# Reshaping an antibody against a Bosea methyltransferase

An arginine projects from a strand of the target, demethylmenaquinone methyltransferase from Bosea, and meets acidic side chains of an antibody Fv. Elsewhere in the site lie histidines, acids and a patch of tyrosine, leucine and threonine. Every structure and outcome here reflects a computed picture of the interface rather than an experiment.

Target sequence: MMPKDPAAEIKPATTLELCAMFGPYARVLPPLFDYTAAKTFVGPASILKVSGGRERLNLALLKHCADHVVIIDGRHLAPFGIVGPTEVASAVTGKCRALLVFGSVFDVGKLAKEKILPVHALDNGPHVLRDEGGKVEAAYLDCAAGLITHDFYITGDADGIVAVRQEQMQAHFPVR

Starting antibody: VH: QVQLQESGPGLVKPSQTLSLTCSFSGFSSSKDYYALGWIRQPSGKGLEWLAYIDTEGVPLYNPSLKSRLTISKDTSKNQVSLKITSVTAADTAVYFCARRGSLFIDYWGQGTLVTVSS VL: DIQMTQSTSSLSASVGDRVTITCRASQRINSYLAWYQQKPGKAVKLLIYYADDLQSGVPSRFSGSGSGTDYTLTISSLQQEDFATYFCQQADRRPYTFGQGTKLEIK

Predicted complex (target, then binder):
Amino acid sequence: MMPKDPAAEIKPATTLELCAMFGPYARVLPPLFDYTAAKTFVGPASILKVSGGRERLNLALLKHCADHVVIIDGRHLAPFGIVGPTEVASAVTGKCRALLVFGSVFDVGKLAKEKILPVHALDNGPHVLRDEGGKVEAAYLDCAAGLITHDFYITGDADGIVAVRQEQMQAHFPVR
Amino acid sequence: QVQLQESGPGLVKPSQTLSLTCSFSGFSSSKDYYALGWIRQPSGKGLEWLAYIDTEGVPLYNPSLKSRLTISKDTSKNQVSLKITSVTAADTAVYFCARRGSLFIDYWGQGTLVTVSS
Amino acid sequence: DIQMTQSTSSLSASVGDRVTITCRASQRINSYLAWYQQKPGKAVKLLIYYADDLQSGVPSRFSGSGSGTDYTLTISSLQQEDFATYFCQQADRRPYTFGQGTKLEIK
């Protein structure tokens, strides 16, 4: 059963179970590559749009995203990597539950050693967005799965990543 | 040039249904995400969030009032409406139409007073 | 429900003063916090969002700070037009609750 506090611990459901239960209300996110040793996650969504540099992103991950699955939209910054070891360390310290990067990551040899934090991204490469400055805004994600907002829970496992609105998760209505 | 204008009955008798309408204009024709909703303020008291409805037509309600609230949107008329059933004197308040951008209310209407009185 | 507490209901200050208004959440809200200004007869105005980001068109004398459960609004040099009631609101989880308000009176 879903807790009243969306950040509180919930019983895990697999992405397969969510899709069976919620049918068309379960939004399957576009494929992302898996970059760390941590494999499963669940939590309320926090959606950030990043521009300019990584400094503000590090601050947000450290201070503003505890107990959330963080979606980072940096698609407009291609080919520059926006998440690497520093950002992962900030997110681990800030108690983020996962990073879903709609953009590029870097230093993937180091990311592969991370055992606490799931990190998924569109791709990776050796171009790195500068570390100083930047801007982070609370946002929404308009992607192939449809609209994803702060009002969603995000679940990920080996079969993929699924978003369901928090109100629907909390109601636990049967899927026909 | 976002504009939000509330329209309400002014006076409603106890146990009846309060109906509010907000006309909105000046929004971009783009597919930007937003939600429209209602906040109320009893005289001399704090603000209380009632409901939002988003661009996909999905409502969100204050859980303590959910059984009495219905929010709806008519995009052809650029209107959002709220109904509150079984009203009492505690529902006397100024009612504000509001627009939530991604998370926070960036535009408020001027408010309309609704008095619940016999 | 997350209770938002503004411990000071009324505050008197003079033009030119530095004023700080506080807001405490009963639980962590991850900086999903806004500050609003309400004046009689006028539409409510967003001042600060995401705890410390200044809304477009708001004078730079307004600033926000805080994280976790403790947040503040600061007016660095109070002006006559700043006479108003100030509310915080959390946007982390439903119901999206407001503080009780702090009425700022200019002497």
């Amino acid at each position: 059963m879903m807790p009243k506090d969306p950040a509180a611990e919930i019983k895990p459901a697999t992405t397969l179970e969510l899709c069976a239960m919620f049918g068309p209300y379960a939004r399957v996110l576009p494929p992302l590559f898996d970059y760390t040793a941590a494999k499963t996650f669940v939590g309320p969504a926090s959606i950030l749009k990043v521009s300019g540099g990584r400094e503000r992103l590090n601050l947000a991950l450290l201070k503003h995203c505890a107990d959330h699955v963080v979606i980072i939209d940096g698609r407009h910054l291609a080919p520059f990597g926006i998440v690497g070891p520093t950002e992962v360390a900030s997110a681990v310290t800030g108690k983020c539950r996962a990073l879903l990067v709609f953009g590029s990551v870097f230093d993937v040899g180091k990311l592969a050693k991370e055992k606490i934090l799931p990190v998924h991204a569109l791709d990776n490469g050796p171009h790195v967005l500068r570390d100083e400055g930047g801007k982070v805004e609370a946002a929404y994600l308009d992607c192939a799965a449809g609209l994803i907002t702060h009002d969603f829970y995000i679940t990920g496992d080996a079969d993929g990543i699924v978003a369901v609105r928090q109100e629907q998760m909390q109601a636990h209505f049967p899927v026909r | 040039q976002v504009q939000l204008q509330e329209s309400g009955p002014g006076l409603v008798k106890p146990s009846q249904t309060l109906s509010l309408t907000c006309s909105f204009s000046g929004f971009s024709s783009s597919k930007d995400y937003y939600a429209l909703g209602w906040i109320r303020q009893p005289s001399g008291k704090g603000l209380e969030w009632l409901a939002y409805i988003d661009t996909e037509g999905v409502p969100l309600y204050n859980p303590s009032l959910k059984s009495r609230l219905t929010i709806s949107k008519d995009t052809s008329k650029n209107q959002v409406s709220l109904k509150i059933t079984s009203v009492t004197a505690a529902d006397t308040a100024v009612y504000f139409c509001a627009r939530r951008g991604s998370l926070f209310i960036d535009y408020w209407g001027q408010g309309t007073l609704v008095t619940v009185s016999s | 429900d997350i209770q938002m507490t503004q411990s000071t209901s009324s505050l008197s200050a003079s033009v030119g003063d530095r004023v700080t208004i506080t807001c405490r959440a009963s639980q962590r809200i991850n900086s999903y916090l806004a500050w609003y200004q309400q004046k009689p007869g006028k539409a409510v105005k967003l001042l600060i969002y995401y705890a410390d980001d200044l809304q477009s068109g708001v004078p730079s004398r307004f600033s926000g700070s805080g994280s976790g459960t403790d947040y503040t609004l600061t007016i660095s040099s109070l002006q006559q037009e700043d006479f108003a009631t100030y509310f915080c609101q959390q946007a982390d989880r439903r119901p999206y609750t407001f503080g009780q308000g702090t009425k700022l009176e200019i002497k």

Numbering runs sequentially along each chain, rather than by an antibody scheme, and that arginine is Arg165. Antibody residues are marked heavy-chain or light-chain, and the partners they contact belong to the target. Each variant is built from and compared with the baseline, the best design so far.

## Heavy-chain Arg100Gln

Heavy-chain Arg100, in CDR-H3, forms a salt bridge with Asp151. Can neutral glutamine stand in? The variant ranks far worse and has no reliable predicted pose. Glutamine can donate hydrogen bonds, so the missing charge or reach is probably what matters.

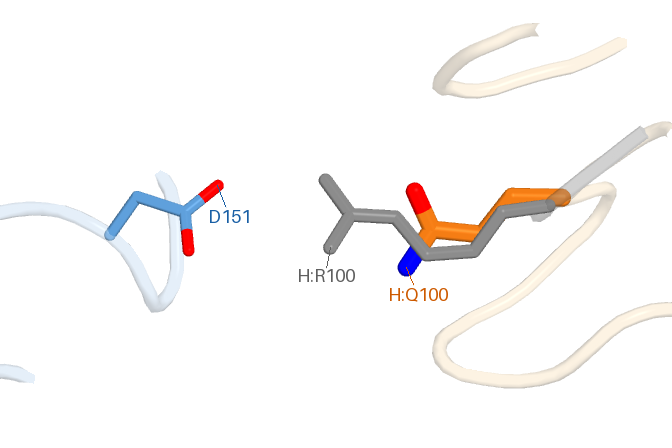
Heavy-chain Arg100Gln is laid onto the earlier pose beside Asp151, with the old side chain gray, the new one orange and target residues blue. Only one of the repeated predictions is pictured each time, with dashes for its possible hydrogen bonds; the text counts only contacts that most of the models share.

## Heavy-chain Tyr33Ala and Pro59Lys

Heavy-chain Tyr33, in CDR-H1, rests against Tyr140, Leu147 and Thr149, while heavy-chain Pro59 grazes Glu167. What happens with alanine and lysine in their places? The pair ranks far worse, and the antibody's placement becomes uncertain. Uncovering the largely nonpolar patch could be responsible, as could losing proline's rigidity.

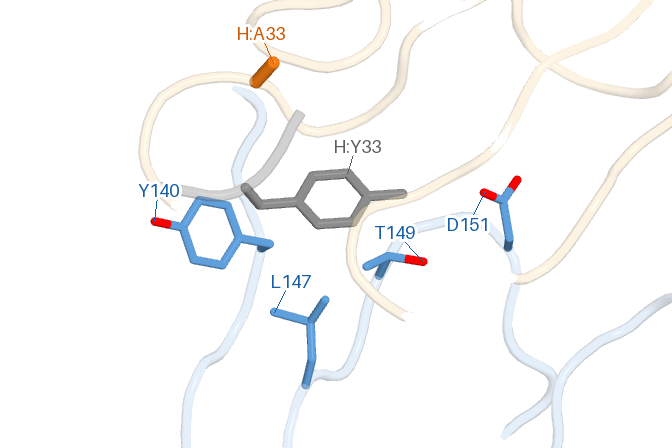
Heavy-chain Tyr33Ala is laid onto the earlier pose near Tyr140, Leu147, Thr149 and Asp151.

## Heavy-chain Ser102Lys and light-chain Arg93Gln

Heavy-chain Ser102 touches Ala139, and light-chain Arg93 lies against Pro6 and pairs with Asp5. Can lysine and glutamine usefully move a positive charge from CDR-L3 to CDR-H3? The result ranks far worse, with no dependable pose. Crowding by lysine and the loss of a salt bridge are both plausible causes.

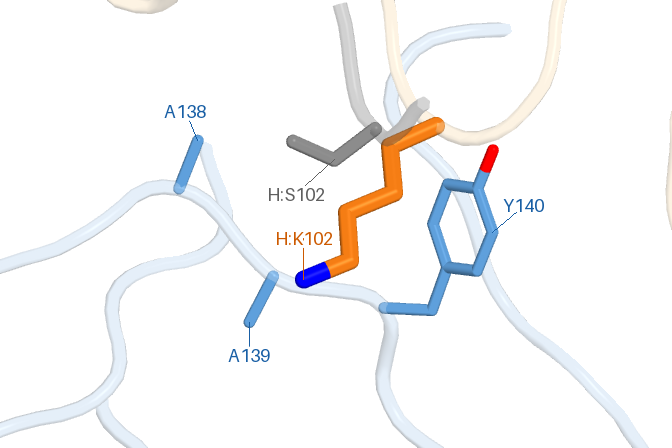
Heavy-chain Ser102Lys appears with Ala138, Ala139 and Tyr140.

## Heavy-chain Val58Tyr

Heavy-chain Val58, in CDR-H2, leans on Arg165. Is there room for tyrosine? This variant ranks far better and becomes the baseline. The partner is still Arg165, but an aromatic face probably suits the flat, positively charged end of arginine better than a small branched side chain does.

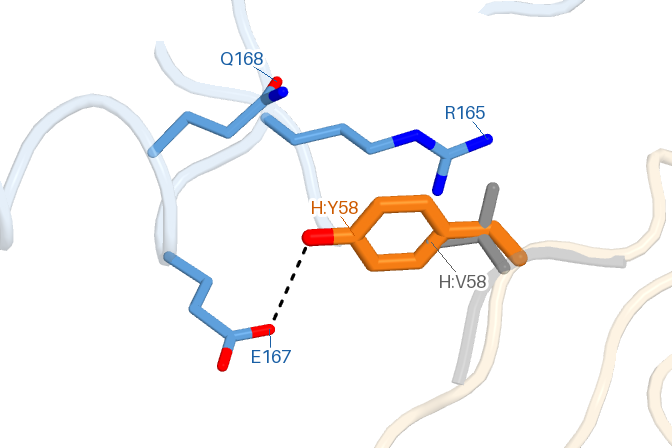
Heavy-chain Val58Tyr appears with Arg165, Glu167 and Gln168.

## Light-chain Asp92Tyr

Light-chain Asp92, in CDR-L3, only brushes His68. What does tyrosine do here? It ranks about the same, so the baseline stays. The ring settles against His68, but light-chain Asn30 loses contacts with His64, Ala66 and His68, which may cancel the gain.

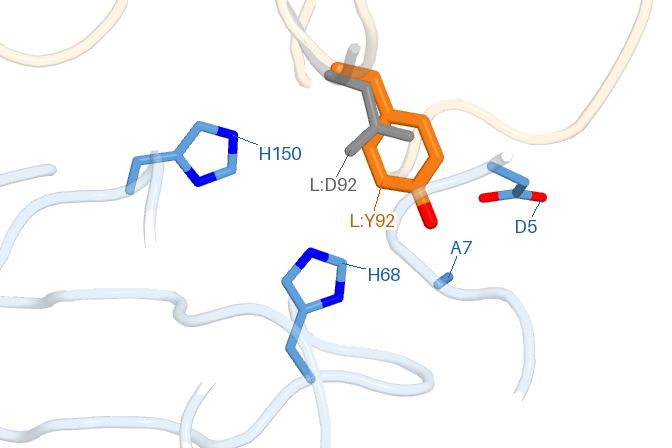
Light-chain Asp92Tyr is shown among Asp5, Ala7, His68 and His150.

## Heavy-chain Asp32Gly and light-chain Ala91Asn

Heavy-chain Asp32 skims Tyr140, and light-chain Ala91 has no consistent partner. How do glycine and asparagine fare? Together they rank worse. Glycine still skims Tyr140 and asparagine just reaches His150, contacts too faint to explain the decline.

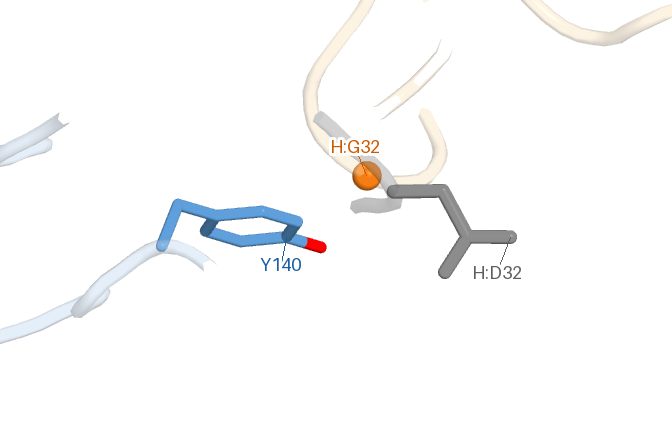
Heavy-chain Asp32Gly is drawn beside Tyr140.

## Heavy-chain Asp32Leu, Tyr58Arg and Ser102Trp

Heavy-chain Asp32 grazes Tyr140, heavy-chain Tyr58 covers Arg165, and heavy-chain Ser102 touches Ala139 while hydrogen-bonding to the Ala138 backbone. Will leucine, arginine and tryptophan fit? The variant ranks far worse and cannot be placed with confidence. Arginine facing arginine may repel, and tryptophan may be too bulky, but neither is tested alone.

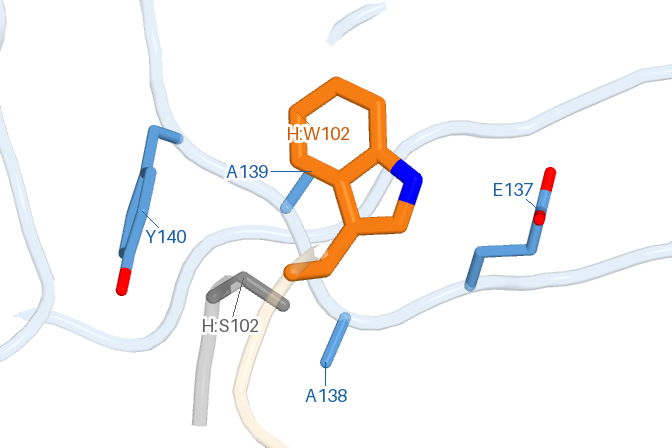
Heavy-chain Ser102Trp appears with Glu137, Ala138, Ala139 and Tyr140.

## Heavy-chain Lys31Thr and Tyr58Val, light-chain Asp53Glu

Heavy-chain Lys31 and light-chain Asp53 lightly touch Tyr140 and Val136, respectively. What if they become threonine and glutamate while heavy-chain Tyr58, on Arg165, reverts to valine? This combination ranks far worse. Threonine stays near Tyr140, valine meets Arg165, and glutamate gains a salt bridge to Arg56. Losing the ring probably outweighs that bridge.

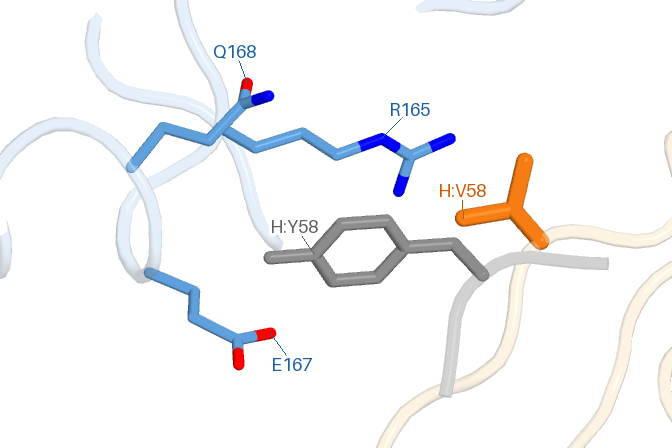
Heavy-chain Tyr58Val is shown near Arg165, Glu167 and Gln168.

## Heavy-chain Leu60Pro and light-chain Asp92Ser

Heavy-chain Leu60 makes glancing contact with Asp151 and Glu167, as light-chain Asp92 does with His68. Are they free to become proline and serine? The pair ranks far worse, leaving no trustworthy pose. Such light contacts explain little, though proline might distort the backbone of CDR-H2.

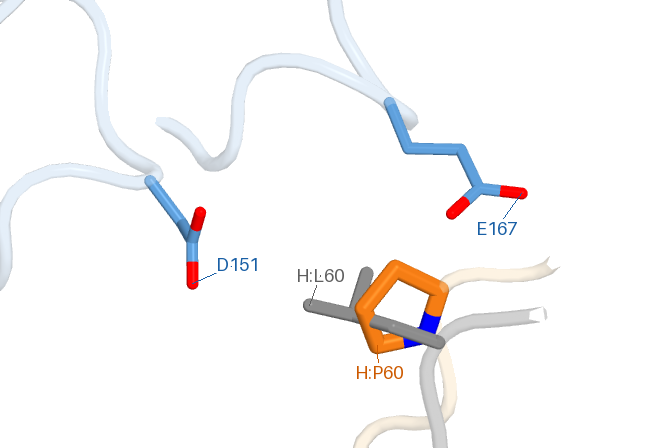
Heavy-chain Leu60Pro is drawn with Asp151 and Glu167.

## Heavy-chain Tyr58Leu and Ser102Ala

Can leucine replace heavy-chain Tyr58 against Arg165, while alanine replaces heavy-chain Ser102 beside Ala138 and Ala139? The variant ranks worse. Contact with Arg165 and Ala139 survives, but the aromatic face and the hydrogen bond to the Ala138 backbone are gone. Either loss could contribute.

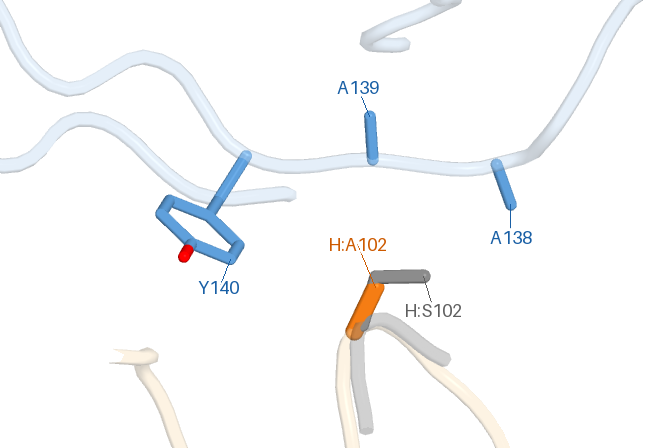
Heavy-chain Ser102Ala appears beside Ala138, Ala139 and Tyr140.

## Heavy-chain Asp32Gly and Phe104Glu, light-chain Asp92Tyr

Heavy-chain Asp32 brushes Tyr140, light-chain Asp92 brushes His68, and heavy-chain Phe104, in CDR-H3, has no regular target partner. What comes of retrying the glycine and tyrosine, now with glutamate for the phenylalanine? The combination ranks better, and all three changes enter the baseline.

Tyrosine lies against Pro6 and His68 and hydrogen-bonds to the latter, while glycine still brushes Tyr140 and glutamate finds no partner. Hydrogen bonds appear from heavy-chain Glu56 to the Leu147 backbone and from the light-chain Ala91 backbone to His150. Some contacts go, including the salt bridge from heavy-chain Lys66 to Glu167. The interface seems to resettle, and no single change can claim the credit.

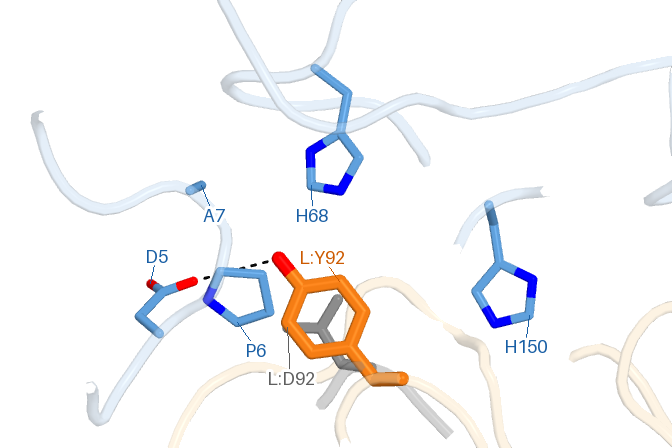
Light-chain Asp92Tyr is shown among Asp5, Pro6, Ala7, His68 and His150.

## Heavy-chain Tyr58Asp and light-chain Ser31Thr

Heavy-chain Tyr58 now contacts Arg165 and hydrogen-bonds to Glu167, while light-chain Ser31 hydrogen-bonds to His64. Would aspartate suit the arginine, and threonine the histidine? The variant ranks far worse, with no convincing pose. Aspartate gives up the ring and may repel Glu167, though threonine could share the blame.

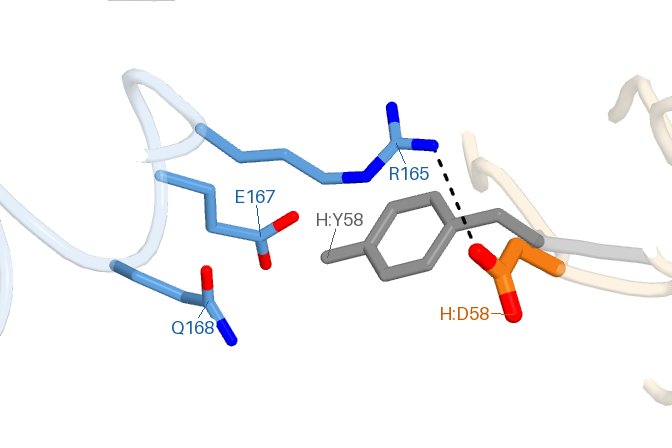
Heavy-chain Tyr58Asp appears with Arg165, Glu167 and Gln168.

## Heavy-chain Tyr58Ile

Can the hydrophobic bulk of isoleucine do what heavy-chain Tyr58 does against Arg165 and Glu167? On its own, this change ranks far worse. Isoleucine keeps Arg165 but loses Glu167, while heavy-chain Leu103 gains contact with Ala138. Tyrosine's ring and hydroxyl appear to offer more than bulk alone.

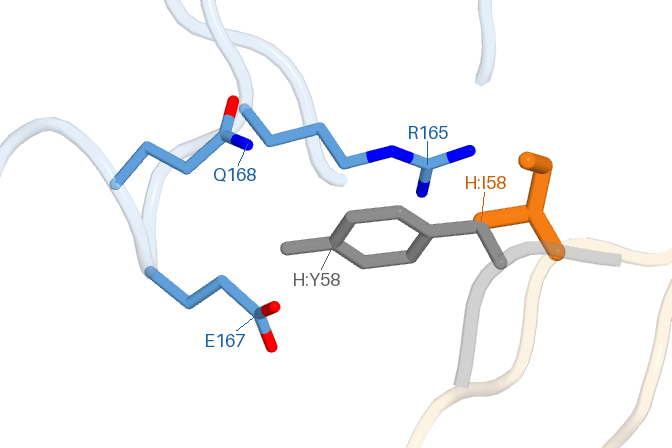
Heavy-chain Tyr58Ile is drawn near Arg165, Glu167 and Gln168.

## Heavy-chain Leu103Val and light-chain Gln55Glu

Heavy-chain Leu103, in CDR-H3, hardly reaches Ala138, and light-chain Gln55, in CDR-L2, makes no lasting target contact. What follows from valine and glutamate? The pair ranks better and is carried forward. Valine nestles against Ala138, glutamate stays unpartnered, and heavy-chain Tyr34 takes over from neighboring Tyr33 on Tyr140 and Leu147, also reaching Thr149. The shorter side chain may let the loops reseat, but its effect is not isolated.

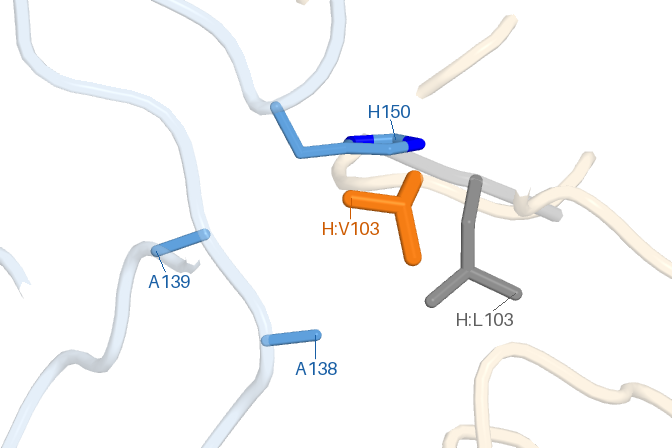
Heavy-chain Leu103Val appears with Ala138, Ala139 and His150.

## Heavy-chain Ser30Thr

Heavy-chain Ser30, in CDR-H1, has no persistent contact with the target. Does threonine's extra methyl group matter? It does: the variant ranks worse. Threonine also lacks a partner, yet heavy-chain Tyr34 leaves its patch, heavy-chain Tyr33 returns, and heavy-chain Ser102 meets Ala138. An indirect effect on loop shape seems likely.

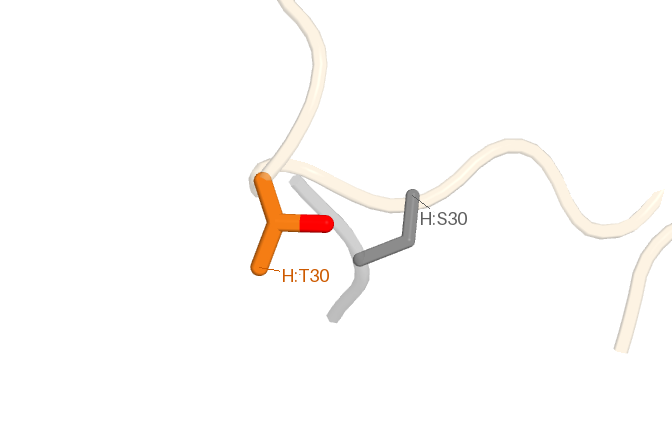
Heavy-chain Ser30Thr is shown with no target residue close enough to draw.

## Heavy-chain Tyr34Ser, light-chain Tyr32Ser and Arg93Glu

Heavy-chain Tyr34 covers Tyr140, Leu147 and Thr149. Light-chain Tyr32 engages Ser46 and His150, and light-chain Arg93 meets Pro6 and the Lys4 backbone. What do two serines and a charge reversal bring? The variant ranks about level with the baseline, which is retained.

Heavy-chain Ser34 keeps only Tyr140, and light-chain Ser32 disengages. The glutamate touches Lys4 and hydrogen-bonds to the Asp5 backbone, close to that residue's like charge. New salt bridges, from heavy-chain Lys66 to Glu167 and light-chain Asp1 to Lys4, may offset the losses.

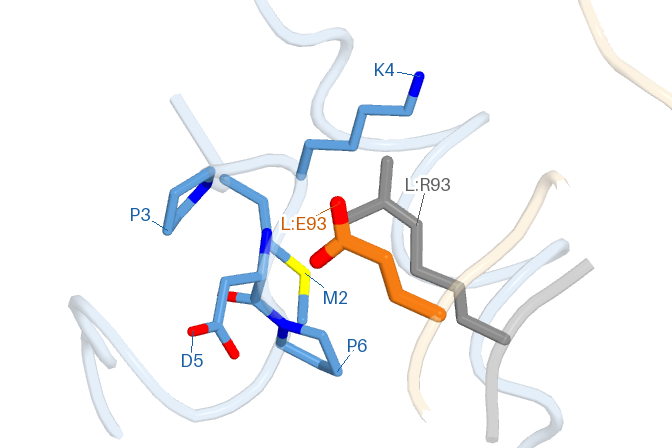
Light-chain Arg93Glu appears with Met2, Pro3, Lys4, Asp5 and Pro6.

## Heavy-chain Arg100His and Val103Met, light-chain Arg28Tyr

Heavy-chain Arg100 pairs with Asp151, heavy-chain Val103 sits on Ala138, and light-chain Arg28 bridges to Asp5 and Asp67. Can histidine, methionine and tyrosine take these roles? The set ranks far worse. Histidine and tyrosine hold no partners, and methionine merely grazes Ala138 and His150. Heavy-chain Glu56 also loses its bridge to Arg165, and light-chain Tyr92 leaves Pro6. Lost charge pairing is the likeliest cause.

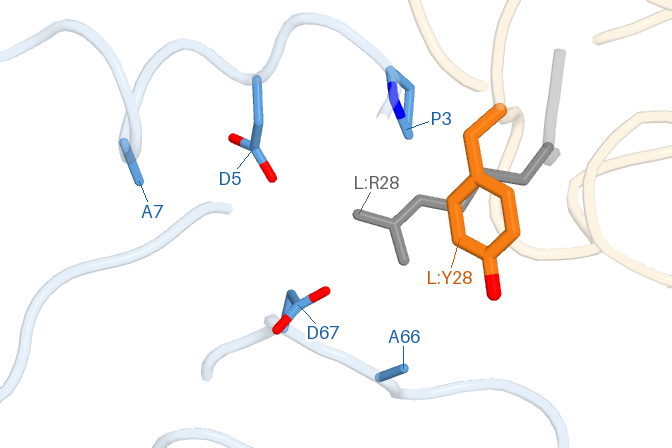
Light-chain Arg28Tyr is shown with Pro3, Asp5, Ala7, Ala66 and Asp67.

## The final design and what the target favors

The best design combines heavy-chain Asp32Gly, Val58Tyr, Leu103Val and Phe104Glu with light-chain Gln55Glu and Asp92Tyr. It ranks far better than the start, and its interface is predicted with confidence.

Final antibody: VH: QVQLQESGPGLVKPSQTLSLTCSFSGFSSSKGYYALGWIRQPSGKGLEWLAYIDTEGYPLYNPSLKSRLTISKDTSKNQVSLKITSVTAADTAVYFCARRGSVEIDYWGQGTLVTVSS VL: DIQMTQSTSSLSASVGDRVTITCRASQRINSYLAWYQQKPGKAVKLLIYYADDLESGVPSRFSGSGSGTDYTLTISSLQQEDFATYFCQQAYRRPYTFGQGTKLEIK

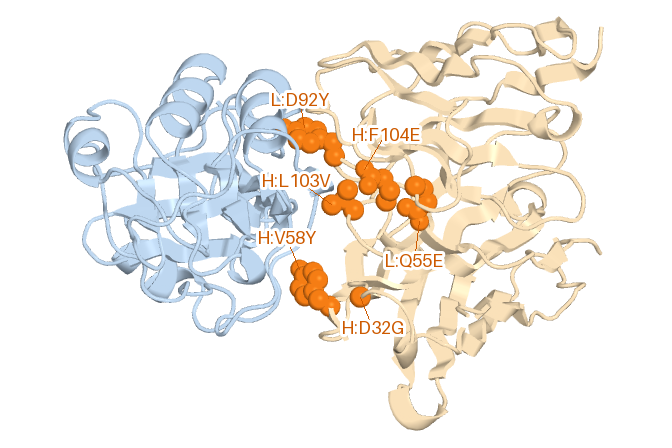
The final complex shows the target in pale blue and the antibody in pale orange, with changed side chains as orange spheres.

The predictions most clearly favor tyrosine at heavy-chain 58, against Arg165 and Glu167, and arginine at heavy-chain 100, opposite Asp151. Single changes support both. In the final model, acids at heavy-chain 54 and 56 also engage Arg165, while light-chain Arg28 and Arg94 meet target acids.

With less certainty, because the changes arrive in groups, the predictions favor compact valine at heavy-chain 103 against Ala138 and tyrosine at light-chain 92 against Pro6 and His68. A CDR-H1 tyrosine covers the Tyr140 patch, although heavy-chain Tyr34 and light-chain Tyr32 are replaceable in one combination.

They disfavor aliphatic or charged replacements at heavy-chain 58, losing the arginine at heavy-chain 100, and threonine at heavy-chain 30, even though that position has no steady hold on the target. Large side chains at heavy-chain 102 and proline at heavy-chain 60 are also suspect, though neither is tested alone.